# Tracing substitutions in a nanobody against a DUF3144 protein

The starting design was a 119-residue nanobody (VHH), modelled against a helical surface of the DUF3144 domain-containing protein from Sessilibacter corallicola. Every structure and every effect on binding described here came from computation rather than experiment.

Target sequence: MSETDNHEDKIWNLIDQFVDMANSSCEDGLSPGDVHQALMYASARWGAFIVAANSETRDEFREDIKDSQKFFLDQFREYLKDNFNEYDENFKIYRREED

Starting nanobody: QVQLQESGGGLVQSGGSLRLSCAASRNLVTFFYMGWYRQAPGNQRELVASISFPNRIKYVDSVKGRFTISRDIAENTVYLQMNSLNPEDTAVYYCKGETGFGDSTEEYWGKGTQVTVSS

Co-folded model of the target and the binder:
Amino acid sequence: MSETDNHEDKIWNLIDQFVDMANSSCEDGLSPGDVHQALMYASARWGAFIVAANSETRDEFREDIKDSQKFFLDQFREYLKDNFNEYDENFKIYRREED
Amino acid sequence: QVQLQESGGGLVQSGGSLRLSCAASRNLVTFFYMGWYRQAPGNQRELVASISFPNRIKYVDSVKGRFTISRDIAENTVYLQMNSLNPEDTAVYYCKGETGFGDSTEEYWGKGTQVTVSS
């Protein structure tokens, strides 16, 4: 199989690993809100790293800050929409409501 | 199995306009580079316009002022608005997407869409 056919699967596997860690952290005494905050901050730090790693100069980095932040925020907005739609469509399953 | 799907090609009279779209089949793969290329019979494929992270836009000189590239990050879609078309713009137009930086990039190409400009 080619690497291009498996790329999205690698991303999904990594997403699953992060969620497993989030669940374990809640079992270790952090609230779901604490874990969400940590995930958001880690993602923001990694995003800043990506921009810095792609910049040859400090001025180039500075010029890219606003557009980069917008790119990541727009992307995260789409992820929120997808996941809230899934919970909306599958609410009884996720909440184990009587039906 | 990310796939890129072009649409919007066709036959148009000189001076007319077309808008090309290129959408990715899945929205979890981030394209840090998306570009439009074209190839006329007997020629090499050439860059027409590109947009790269975070918002770097490039055009080949022959289309500056006539073509506009844009994207919708939420839809993983890139557009090429082509105005003031002339017969020299006749070609198969291909969409390209790249998912990473440097040597770790993966390239994805659409199958192409024909643009034909009659005089």

Residues are numbered sequentially along each chain, not by an antibody scheme. In CDR1, L28 lay against target W12, I15 and Y79, while T30 touched target F71 and hydrogen-bonded to Q75. In CDR2, F53 met target V51, S68, F71 and F72, and P54, N55 and R56 faced the acidic stretch around target D64 and D67. CDR3 reached target I50 and N54 through F101, and framework residues lay along target F71, D74 and E78.

Each trial made substitutions in the reference, the best design up to that point, and was compared with it.

## Trial 1: V29L

V29L in CDR1 was predicted to diminish binding, so the starting design remained the reference. Valine had rested against target E8, but the leucine variant could not be placed with confidence. The longer side chain may have been hard to accommodate.

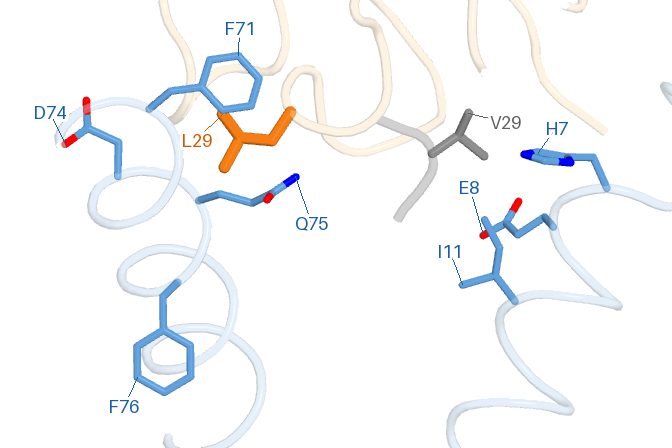
V29L overlaid on the earlier pose near target E8, I11 and F71, with the old side chain gray, the new one orange and target residues blue. Here and below, any dashes link polar atoms that lie close in one sampled model; some don't hold up in repeat predictions, and the text doesn't count them.

## Trial 2: P54S and E106Y

Pairing P54S in CDR2 with E106Y in CDR3 left the modelled interaction about the same, and neither was kept. Proline had touched target D64, D67 and S68, whereas serine met only D64, adding a hydrogen bond. Tyrosine stayed against target H7 and removed a like-charge approach to E3. Gains and losses elsewhere, including the loss of binder T30's hydrogen bond to target Q75, may have cancelled out.

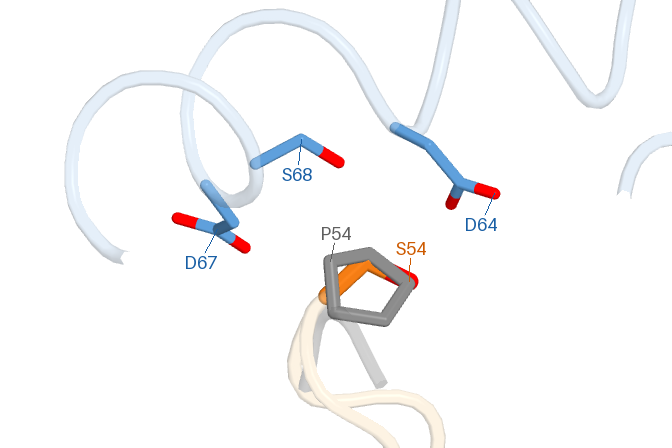
P54S beside target D64, D67 and S68.

## Trial 3: L28F and P54K

The variant carrying L28F and P54K outperformed the reference in silico and replaced it. Phenylalanine kept leucine's contacts with target W12 and I15, reached I11, and hydrogen-bonded to Y79 through its backbone. Lysine formed salt bridges with target E60 and D64 and hydrogen bonds with target N54, which proline could not do. Nearby, binder T30 switched its hydrogen bond from target Q75 to Y79.

A larger hydrophobe on a greasy patch and a positive charge among carboxylates both made chemical sense, but their contributions could not be separated.

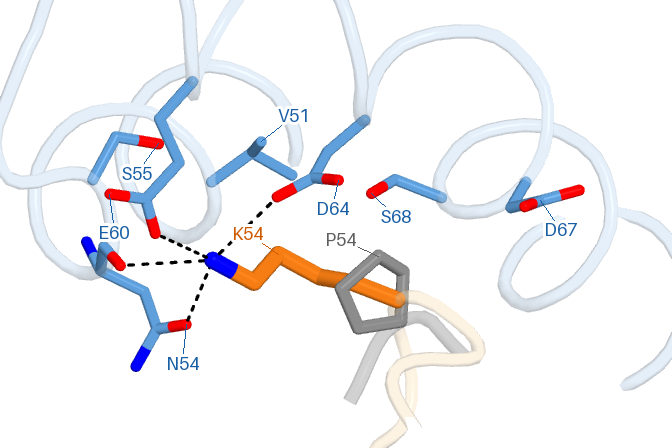
P54K among target N54, E60, D64 and D67.

## Trial 4: F53Y and Y108R

With F53Y and Y108R, the modelled interaction got much weaker, and both were discarded. Binder F53 had nestled among target I50, V51, N54, F71 and F72, and Y108 had touched target T4. No reliable pose emerged for the variant. A hydroxyl might have been unwelcome in that largely nonpolar pocket, though the arginine could also have been responsible.

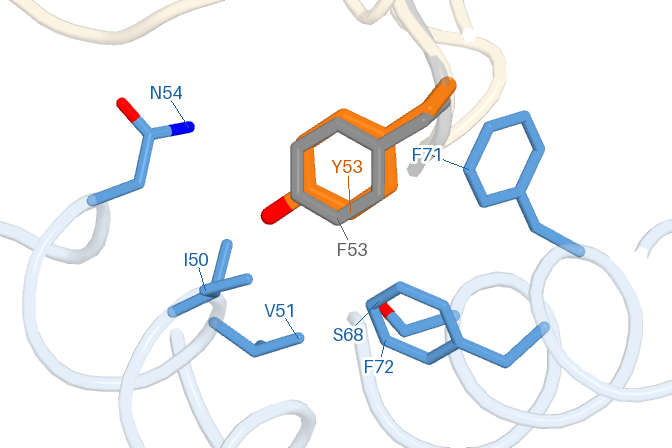
F53Y with target I50, V51, F71 and F72.

## Trial 5: G102L

G102L in CDR3 was predicted to diminish binding sharply and was dropped. Glycine had made no consistent target contact, and the leucine variant had no dependable pose, so contacts did not explain the result. The loop may have needed glycine's small size or backbone freedom.

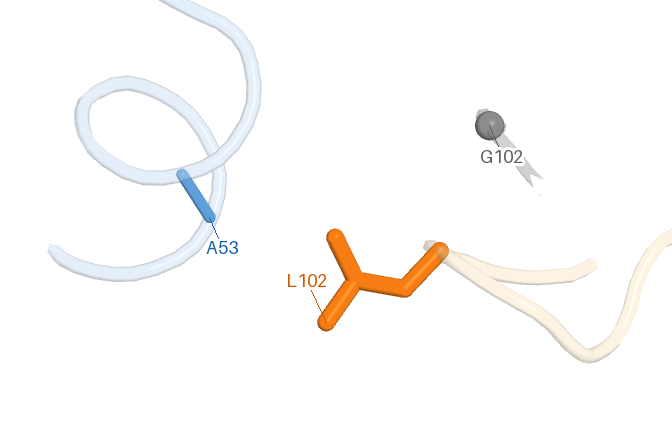
G102L superimposed on the earlier pose, near target A53.

## Trial 6: K54Y

K54Y underperformed by a wide margin in silico, and lysine stayed. The variant's position on the target was uncertain, but tyrosine could not have reproduced the salt bridges to target E60 and D64. Because uncharged proline and serine had both allowed a pose, the ring's bulk probably mattered along with the lost charge.

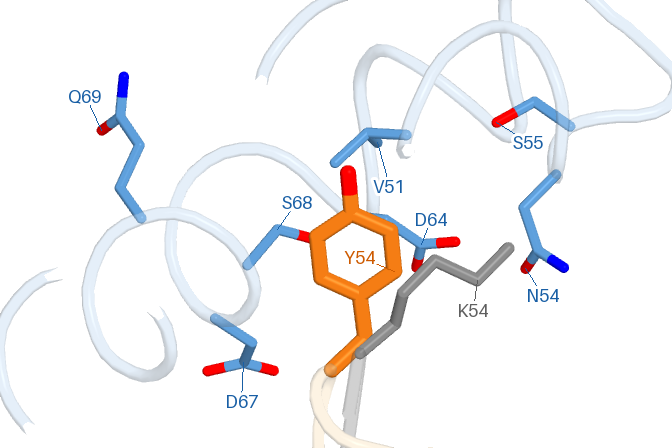
K54Y laid onto the earlier pose beside target N54, D64 and D67.

## Trial 7: F101M

Predicted binding was essentially unchanged by F101M, so the reference kept phenylalanine. In that model the ring lay against target I50 and A53, while methionine met target I50 and N54. A flexible hydrophobe apparently covered I50 about as well as an aromatic one.

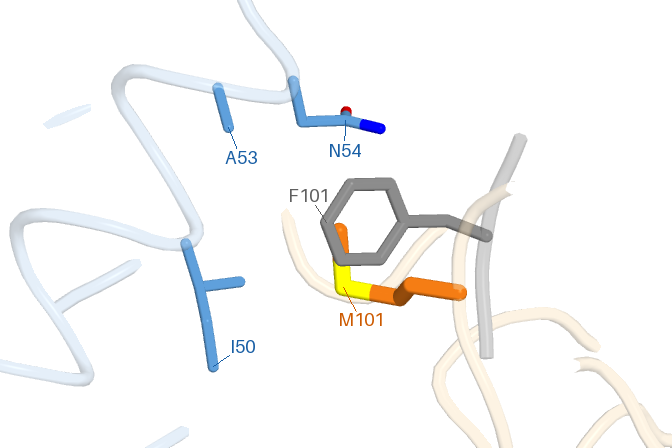
F101M next to target I50, A53 and N54.

## Trial 8: F53Q

F53Q made the modelled interaction far weaker and was rejected. Phenylalanine had bridged target I50 and V51 on one side and F71 and F72 on the other, and with glutamine no convincing pose was found. This lone substitution suggested that a polar amide was a poor replacement for the ring in that hydrophobic pocket.

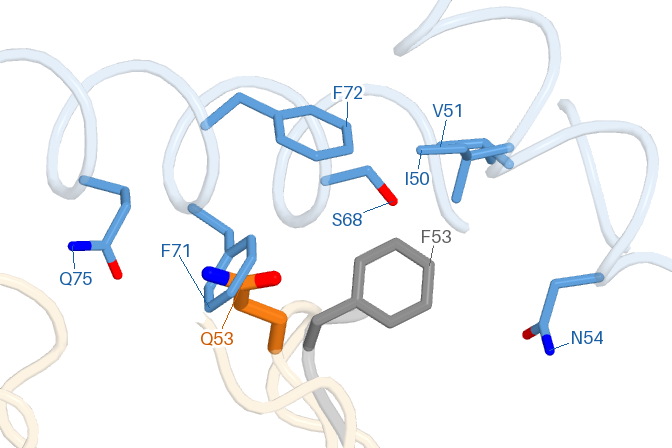
F53Q overlaid on the earlier pose among target I50, V51, F71 and F72.

## Trial 9: T30I

T30I was predicted to boost binding and became part of the reference. Threonine had touched target F71 and hydrogen-bonded to Y79. Isoleucine gave up that bond but packed against F71, Q75 and Y79, and binder F28 also settled against target Y79. Between these aromatic residues, extra nonpolar surface seemed to be worth more than a hydroxyl.

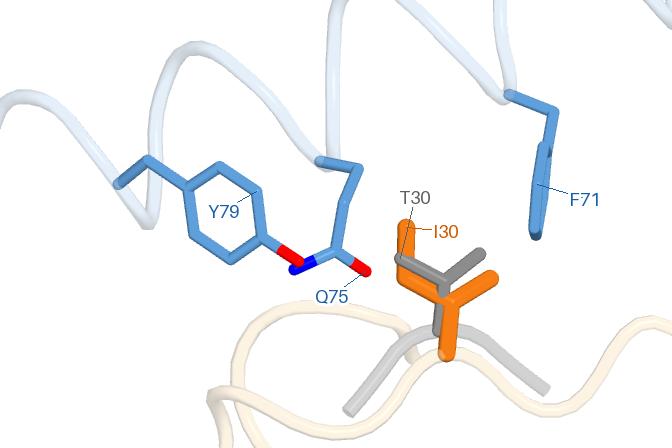
T30I against target F71, Q75 and Y79.

## Trial 10: R26Y and F101Y

Together, R26Y and F101Y greatly weakened the modelled interaction, and the reference stood. Tyrosine at position 26 still touched target E8 but lacked arginine's salt bridge. Tyrosine at 101 kept the contacts with target I50 and N54 and added A53, while binder F53 lost touch with target I50. Either the missing charge pair or a disturbance around I50 could have caused the decline.

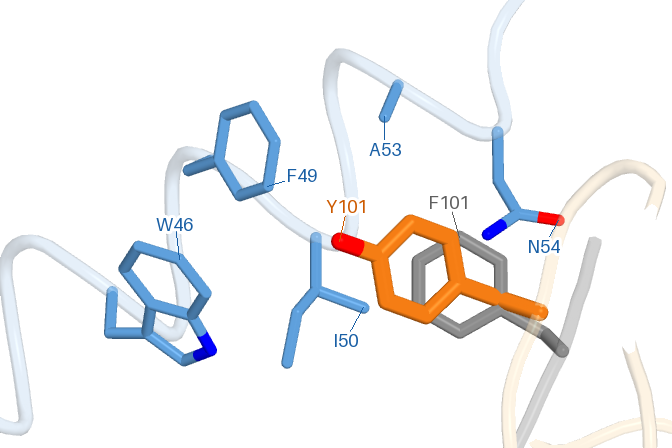
F101Y near target I50, A53 and N54.

## Trial 11: R26G and Y33F

The combination of R26G and Y33F fell far short of the reference in silico and was set aside. Glycine only grazed target E8, although binder N27 picked up a hydrogen bond to it. Y33 had merely brushed target N54, and phenylalanine made no lasting contact. Binder F28 lost its backbone hydrogen bond to target Y79, and I30 lost its packing there.

Both variants lacking R26 thus fared badly, hinting that its salt bridge helped anchor CDR1, though each carried a second substitution.

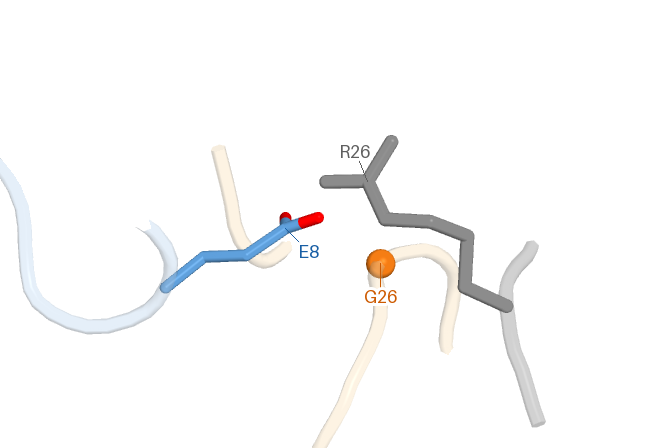
R26G beside target E8.

## Trial 12: E106Y

On its own, E106Y made no appreciable difference to predicted binding and was not adopted. Tyrosine retained glutamate's contact with target H7 and added E3, while binder F28 slipped off target Y79. The extra contact near the target's N-terminus evidently brought no net benefit.

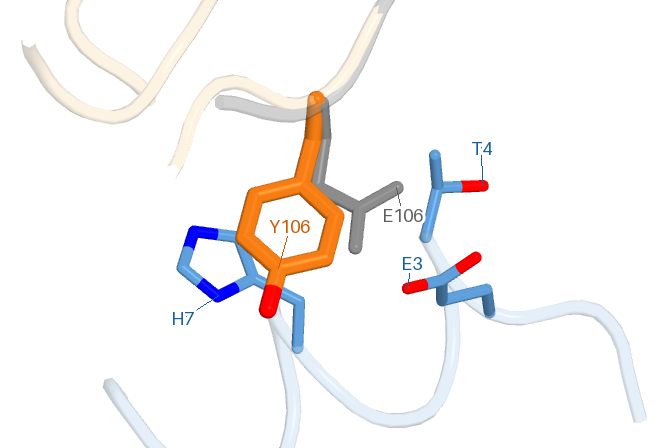
E106Y with target E3, T4 and H7.

## Trial 13: F32Y

The modelled interaction got stronger with F32Y, which was carried forward into the reference. Both rings packed against target F71, and no new hydrogen bond to the target appeared, so the contacts left the gain unexplained.

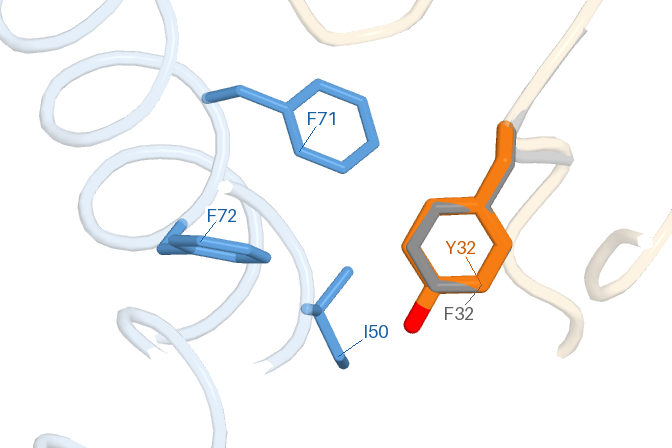
F32Y near target I50, F71 and F72.

## Trial 14: F28D

F28D was predicted to diminish binding severely, and phenylalanine was retained. The ring had spanned target E8, I11, W12, I15 and Y79, whereas the aspartate variant yielded no trustworthy pose. Unlike leucine or phenylalanine, a small carboxylate would cover this hydrophobic patch poorly and might be repelled by target E8.

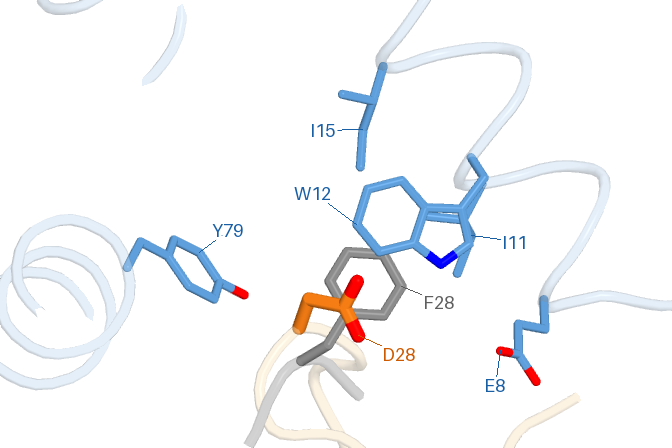
F28D placed on the earlier pose by target E8, I11, W12, I15 and Y79.

## Trial 15: I30S and Y32F

Combining I30S with the reversion Y32F gave a variant that underperformed heavily in silico and went no further. I30 had packed on target F71, Q75 and Y79, and Y32 on F71, but the variant could not be positioned reliably. The reversion undid an earlier predicted gain. Since phenylalanine at 32 had previously supported a pose, serine's smaller, polar side chain probably added to the loss.

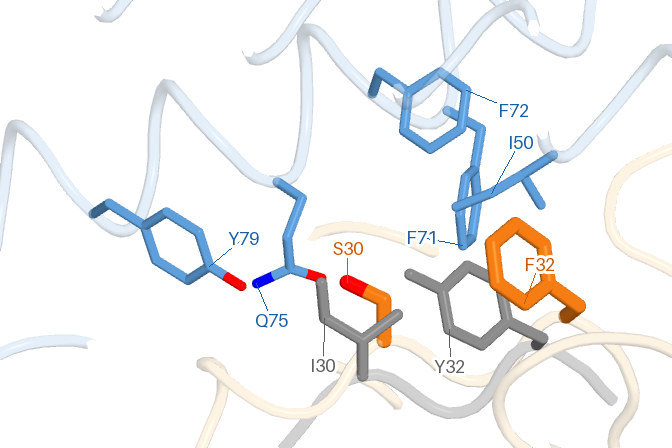
I30S and Y32F with target F71, Q75 and Y79.

## Trial 16: N27F and E106T

Under N27F and E106T, the modelled interaction weakened considerably, so neither was retained. Asparagine had hydrogen-bonded to target D82 and, through its backbone, to Q75. Phenylalanine replaced those bonds with packing on Y79 and D82, while threonine touched target T4 instead of H7. Binder F28 also lost target I15, and F53 lost target V51. The missing hydrogen bonds were a plausible cause, though threonine's share was unknown.

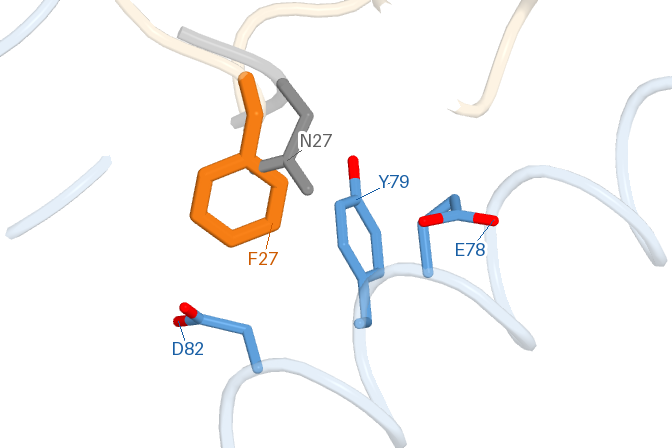
N27F beside target E78, Y79 and D82.

## Trial 17: F31Y

F31Y underperformed the reference in silico and was not kept. Phenylalanine had only skimmed target F71, and tyrosine made no stable contact. Neighboring I30 lost its packing on target Y79, suggesting an indirect effect on the shape of CDR1.

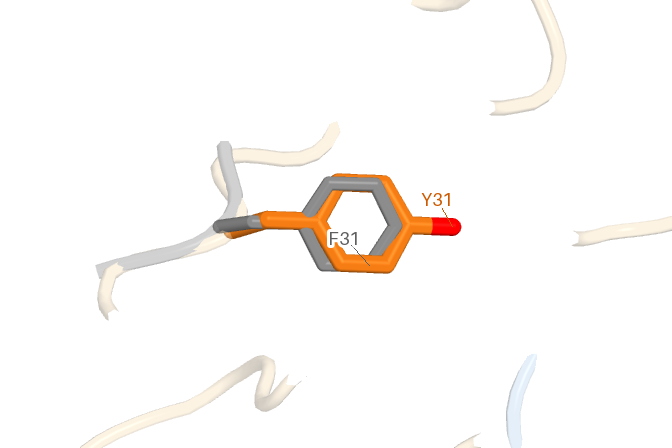
F31Y, with no target residue close enough to be drawn.

## The resulting design

The best design overall came from trial 13 and carried L28F, T30I, F32Y and P54K. It far outperformed the starting nanobody in silico, and its predicted interface was moderately confident.

Final nanobody: QVQLQESGGGLVQSGGSLRLSCAASRNFVIFYYMGWYRQAPGNQRELVASISFKNRIKYVDSVKGRFTISRDIAENTVYLQMNSLNPEDTAVYYCKGETGFGDSTEEYWGKGTQVTVSS

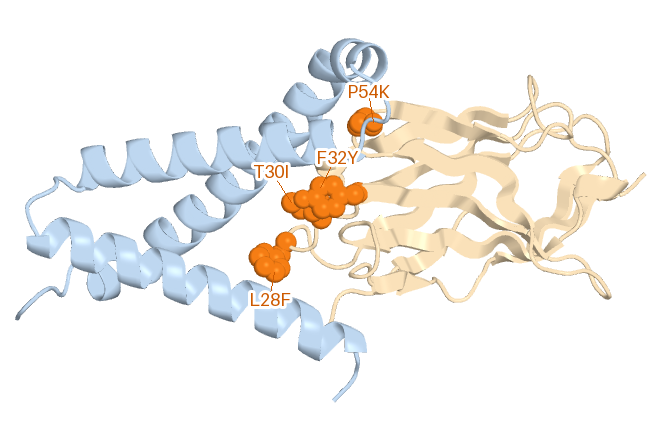
The final complex, with the target pale blue, the binder pale orange and side chains that differ from the start as orange spheres.

## What this target wants from a binder

The predictions favored a hydrophobic center built from CDR1 and CDR2. It comprised binder F28 on target I11, W12, I15 and Y79; I30 across target F71, Q75 and Y79; Y32 against target F71; and F53 among target I50, V51, F71 and F72. At binder position 101, either phenylalanine or methionine served to cover target I50.

Around that center, the favored design answered the target's acidic residues with positive charges and hydrogen bonds. Binder K54 paired with target E60 and D64, R26 with E8, R56 with E63 and D64, and N27 with D82. Support for R26 and N27 came only from paired substitutions, and R56 was never varied. Binder position 106 tolerated glutamate or tyrosine.

The predictions argued against aspartate at binder position 28, glutamine at 53, tyrosine at 54 and probably serine at 30. They also disfavored enlarging V29, F31 or G102, a reminder that residues with little target contact can still matter to a modelled interface.